User: The target is a TnsA endonuclease N-terminal domain-containing protein from Polyangiaceae: MTAERWWRDEETGDLEIDVSAVSEPWRFDDEEHGIKHWKKVDFVFHWPETKELWLVEIKDPDNPYVQGDPARSIEDFKQKKLIHESLAPKAKDTFLHLLLDDALPAGTSITYIVLFACDALPPAKRAKYYRTAADELRRALGLPGPRGRSWVKADLYIKDCLILSLHEWNQEFGDRVKARRLSTV

The starting design is a 70-residue minibinder: GKKKKKKKLRNYEIMIFYLAYKILRTQKRILKAIEKGDKKKGKEWYKENREEIKDLKKEIREILKKMNKV

Backbone model:
């Protein structure tokens, strides 16, 4: 039906997402704001027909083209600093932006999905790191847990959050919203 | 200092999310009334609820302006 439309979070990005099946894809990180310290997710994918909206963030410490210390991003992830200082604020601030600008139709189901591509994590502990990070992100967003939070109900705010490797992303969403690494194509 | 700025920003964030929750709850009340075709809710009820949402958004924007100065 539609041709492939591969989007990267930046020009030097090595991960792409095929947005051809997204009814209303939006490069949210390109939006200009007058609010200091405001954080933004990379993309907002919206399917108005099913009342589905994804907040999408790419974190790629494996990117071979980025100059820097990928070990710092990995360590920030392990110590949950990435979650509390980056991932959670990005989702919260984007949600508030959508709410304030009437860009969030009532009854829309919102999921926050983080593509975290990190093969540098030890294979034996990788699943535990991802699961622990997802639990912590859920807590940082104020989503319901064993004791729940009274101010937030999942169906009124962000319903769920996921932190997925590239493999897990494609296992879960690959027939709908495929992702790929350019340097290995 | 640094600790006082972080506490001030955290207090603003708490206020904003409380106001956002009130917006979401009010929107859900409106949606439920529409879906049920509730004839007990007249034009003035809908107007009041929509105005409440506008006022809450205005409060959030004022707090965001204050956060920009921190």

Where do they meet?

Model: Two binder helices lie against the target's helical stretch from K92 to L100, rich in leucine, with loop residues G34 to W38 on one side and L156 and Y157 on another. All structures and binding effects here are computed, not measured.

User: How does F17V/Y21I affect the favourability of binding?

Model: It goes down sharply in the prediction, with no reliable pose. In the binder's first helix, F17 rests against the target's K92, L96 and W151, and Y21 against W151. Losing both rings probably leaves this surface poorly covered, so the starting design stays.

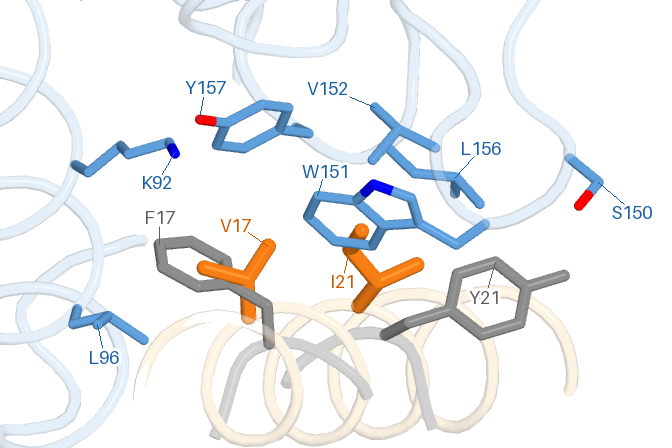
F17V/Y21I laid onto the earlier pose near target K92, L96 and W151, with old side chains gray, new ones orange and target residues blue. These views use one predicted model apiece and draw its polar contacts as dashes; the text goes by what most predictions agree on, which may be fewer bonds.

User: Judge Y21F/Q27E: does binding drop?

Model: No, predicted binding climbs, making this the running best. Position 21 keeps its ring, sheds its hydroxyl and trades the target's W151 for Y157. Position 27, further along the helix, goes from grazing target L99 to grazing A106. Binder F17 and R61 also gain packing on target F95 and L100, respectively. Either mutation could be responsible.

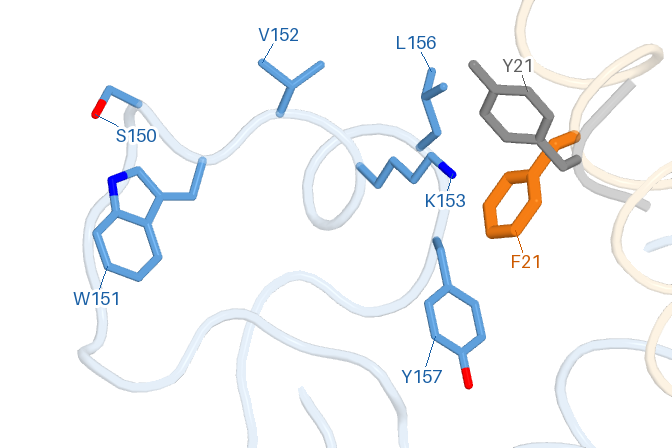
Y21F beside target W151, L156 and Y157.

User: Will F17D/L64N let the binder engage more strongly?

Model: No, far less strongly by prediction, and no dependable pose emerges. F17 covers the target's K92, F95, L96 and Y157, while L64, in the second helix, meets its I35 and W38. Burying polar groups against these largely nonpolar patches is probably costly.

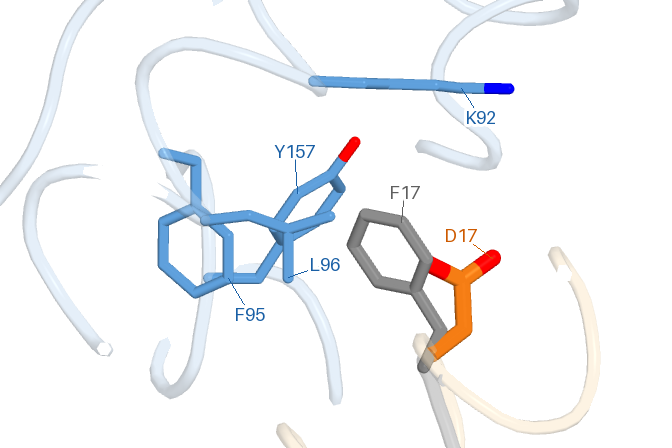
F17D laid onto the earlier pose near target K92, F95, L96 and Y157.

User: Does A20G/R61K retain less affinity than the running best?

Model: Yes, it is expected to retain much less, and its placement is uncertain. A20 lightly brushes target L96 and L99; R61 lies against target L100 and hydrogen-bonds to its backbone. Glycine may loosen the first helix, or lysine may miss that bond.

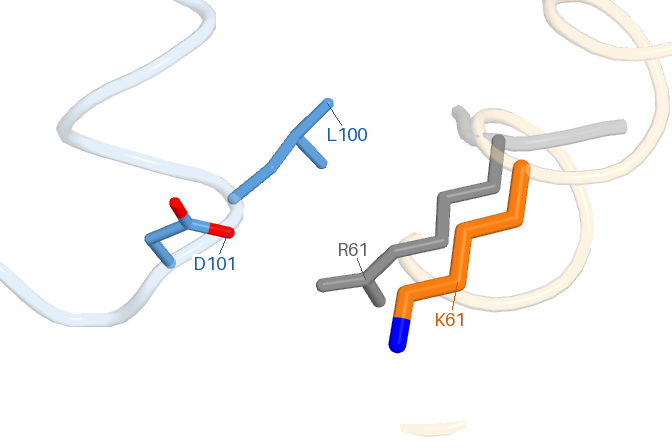
R61K near target L100 and D101.

User: Estimate whether E13A/L64Y improves, impairs or maintains binding.

Model: It likely impairs it severely, with no convincing pose predicted. Alanine cannot make E13's salt bridge to target K92, and tyrosine may be too bulky for L64's place against target I35 and W38.

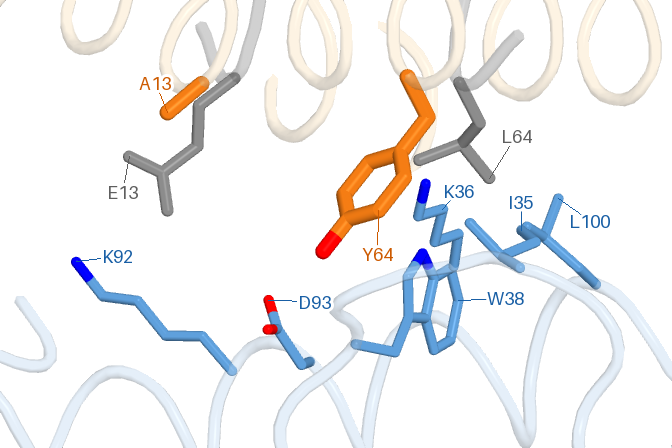
L64Y and E13A near target I35, W38, K92 and D93.

User: What is the net effect of E13D/F17M?

Model: A predicted net gain, and both mutations carry forward. The shorter D13 loses the salt bridge to target K92 in this model. M17 keeps target L96 and Y157 but gives up K92 and F95, and R61 loses its packing on target L100. Meanwhile, binder L9 settles against target H37, and M67 and V70 gain backbone hydrogen bonds to H37 and K36, respectively. Flexible methionine may let the binder sit closer to that loop, but neither mutation is tested alone.

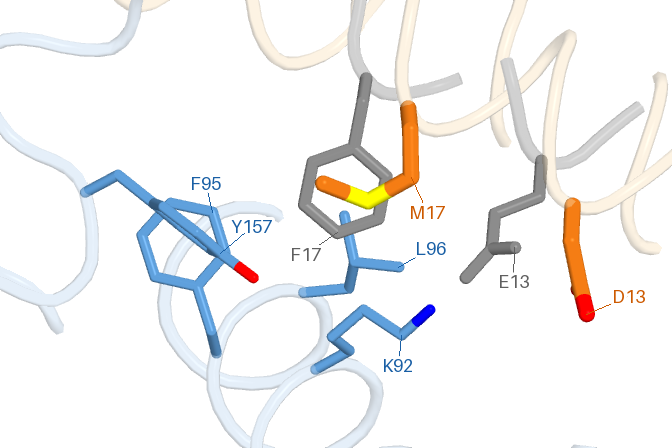
F17M and E13D near target K92, F95, L96 and Y157.

User: How does L9Q/E27D affect the favourability of binding?

Model: It goes down steeply in the model. Q9 loses leucine's packing on target H37, while D27 only skims target A106, much as E27 skims L99. The binder shifts and makes new contacts through K69 and V70, but M17 leaves target L96, L64 leaves I35 and M67 loses its bond to H37. L9 may help anchor the pose.

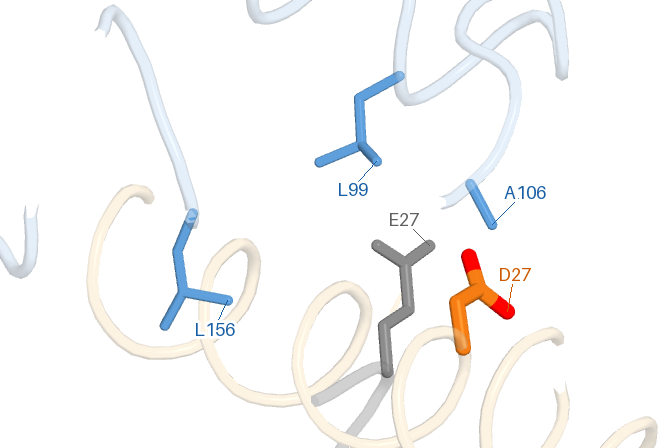
E27D near target L99, A106 and L156.

User: Judge K28R: does binding drop?

Model: No, predicted binding holds about steady, so K28 stays. Lysine packs against target D155 and forms a salt bridge with it, whereas arginine leans on L156. That suggests the bridge is dispensable.

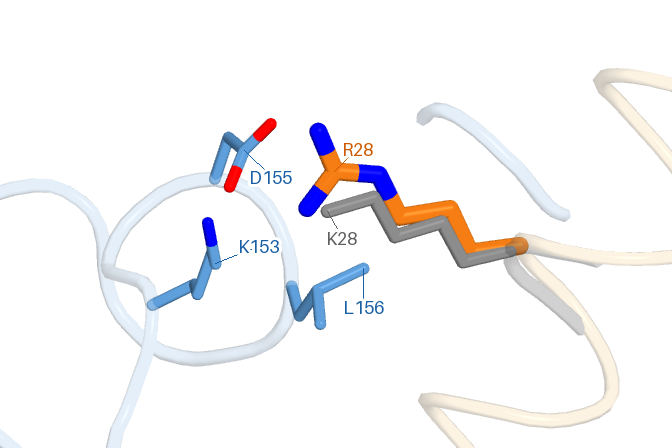
K28R beside target K153, D155 and L156.

User: Will K57E/N68K let the binder engage more strongly?

Model: No, it is predicted to engage far less strongly, without a credible pose. In the second helix, K57 pairs with target D102, lies on L100 and hydrogen-bonds to the L99 backbone, so glutamate would put like charges together. Lysine at 68 may also forfeit asparagine's hydrogen bonds to the backbone of target G34 and K36.

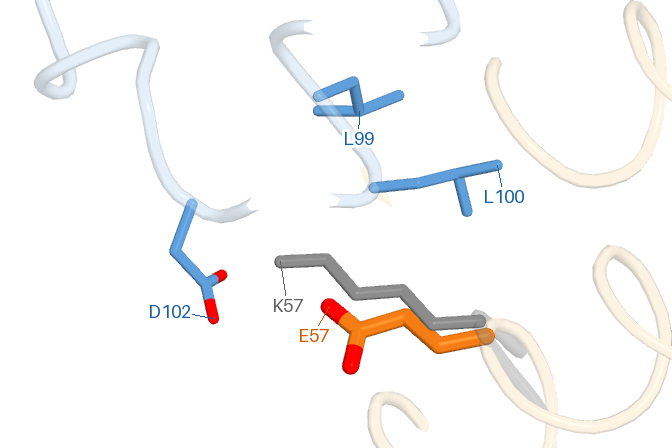
K57E laid onto the earlier pose near target L99, L100 and D102.

User: Does L9I/N68Y retain less affinity than the running best?

Model: Yes, far less in the prediction. I9 has no lasting hold on target H37. Y68 swaps asparagine's two backbone partners for packing on target I35 and H37 and a hydrogen bond to D93. Binder M17, L24 and L31 lose packing on target L96, Y157 and A106, respectively, so the new contacts seem to come at the first helix's expense.

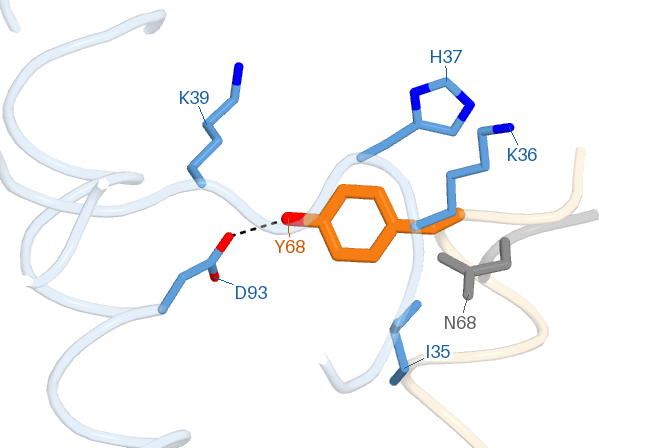
N68Y near target I35, H37 and D93, with the old binder laid onto the new pose.

User: Estimate whether N68Q improves, impairs or maintains binding.

Model: It likely impairs it, according to the model. Glutamine still bonds to the backbone of target G34 but misses K36, and binder M67 and V70 lose their backbone bonds to H37. The amide is the same, so the extra carbon probably spoils the spacing along this loop.

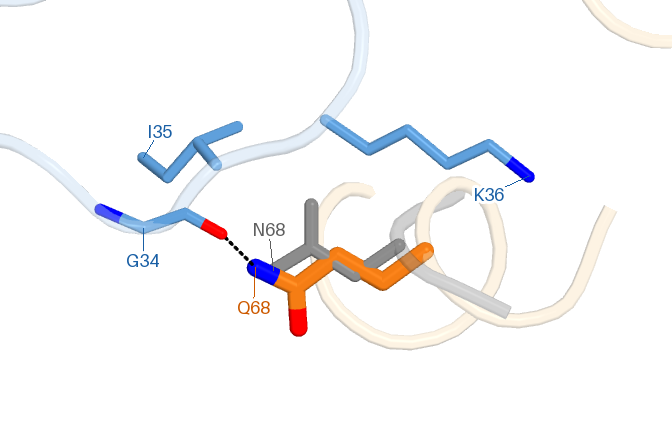
N68Q beside target G34, I35 and K36.

User: What is the net effect of M67F?

Model: A large predicted loss, with no trustworthy pose. M67, near the end of the second helix, makes a backbone hydrogen bond to target H37. Phenylalanine could in principle make it too, so the old contact doesn't explain the result; perhaps the rigid ring crowds the loop.

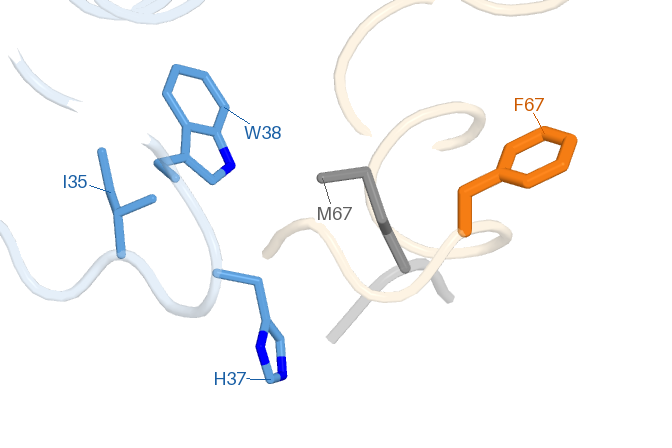
M67F near target I35, H37 and W38.

User: How does L9I/A20R affect the favourability of binding?

Model: The computed favourability falls a long way, and the pose is unresolved. L9 rests on target H37, a contact isoleucine fails to hold in the earlier mutant. A20 faces target L96 and L99, where a long, charged arginine probably fits badly. Their separate effects are unknown.

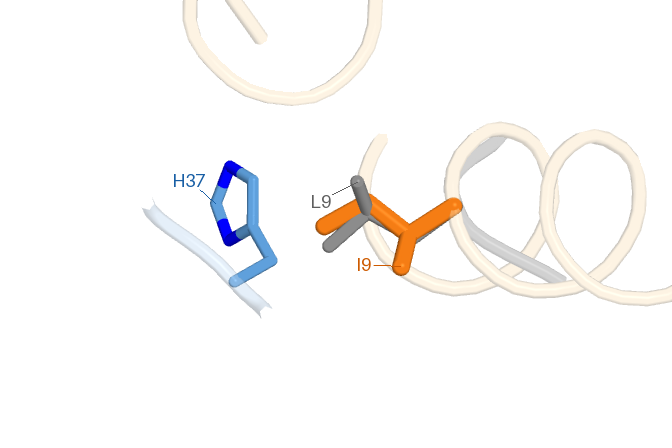
L9I laid onto the earlier pose near target H37.

User: Judge V70N: does binding drop?

Model: Yes, predicted binding drops heavily. V70, the binder's last residue, makes backbone hydrogen bonds to target K36 and H37, while N70 keeps no stable contact. Binder L9 and M67 also lose H37, and M17 loses target L96. Valine may favour the extended backbone shape that holds this end against the loop.

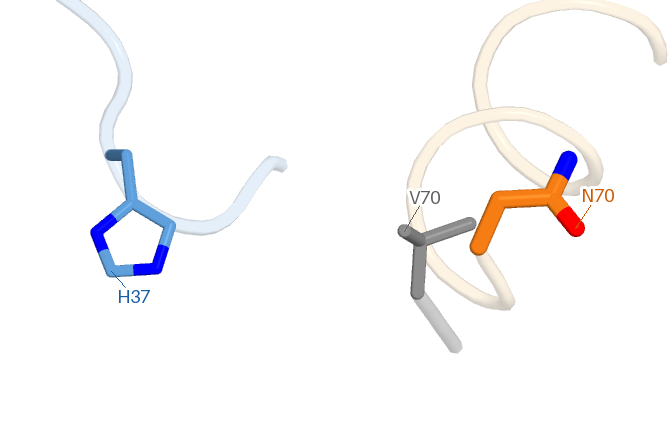
V70N beside target H37.

User: Will L64V let the binder engage more strongly?

Model: Yes, more strongly by prediction, and it becomes the running best. Valine packs against target I35 and W38 just as leucine does, so the contacts alone don't explain the gain. A side chain that branches nearer the backbone may fit more comfortably.

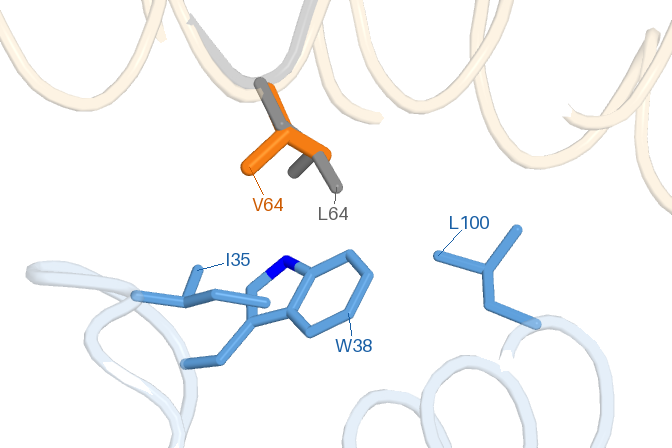
L64V near target I35, W38 and L100.

User: Does V64I retain less affinity than the running best?

Model: No, its predicted affinity is about the same, and V64 stays. Isoleucine also meets target I35 and W38. It shares valine's branching but matches leucine's size, which suggests shape matters more here than volume.

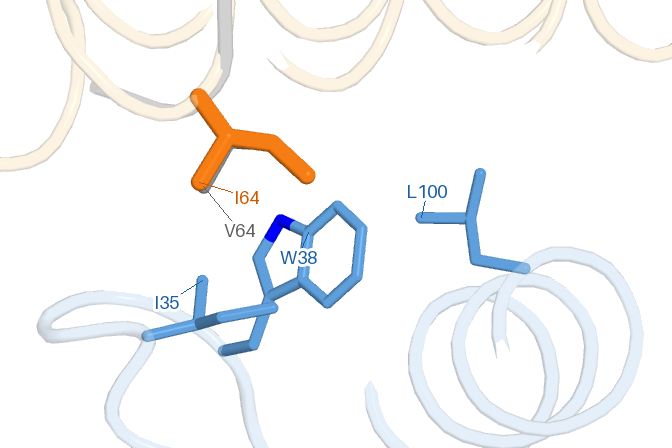
V64I near target I35, W38 and L100.

User: Which design is best overall?

Model: The one carrying E13D/F17M/Y21F/Q27E/L64V, which has a confident modelled interface and is predicted to bind far better than the start: GKKKKKKKLRNYDIMIMYLAFKILRTEKRILKAIEKGDKKKGKEWYKENREEIKDLKKEIREIVKKMNKV

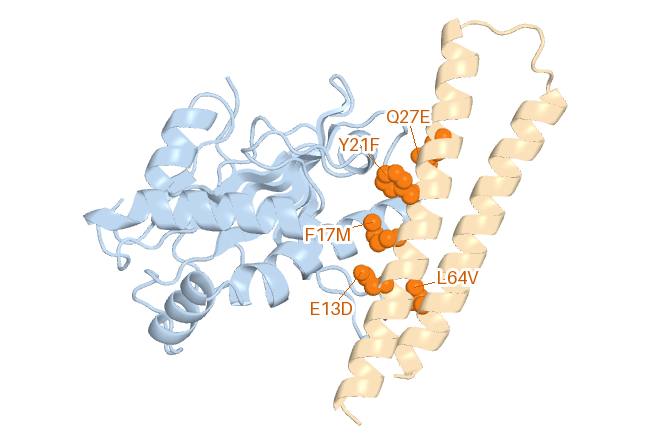
The final complex, with the target pale blue, the binder pale orange and side chains that differ from the start as orange spheres.

User: What does this target want from a binder?

Model: The predictions favour a nonpolar face on the binder's first helix. I16, M17, F21, I23 and L24 together cover the target's W38, F95, L96, L99, L156 and Y157, with L9 on H37 and a small alanine at 20. Binder D13 forms a salt bridge with target K92 in the final model, though it also sits near the like-charged D93. Position 28 accepts lysine or arginine.

On the second helix, they favour a positive K57 facing target D102, with I60 and R61 at L100, and valine or isoleucine at 64 against I35 and W38. The binder's M67, N68 and V70 hydrogen-bond to the target loop from G34 to H37.

The clearest things to avoid are a ring at 67, a longer amide at 68 and asparagine at 70, each predicted to weaken binding by itself. Paired mutations also caution, less directly, against polar residues at 9, 17 or 64, isoleucine at 9, losing both rings at 17 and 21, glycine or arginine at 20, tyrosine at 64 and a negative charge at 57.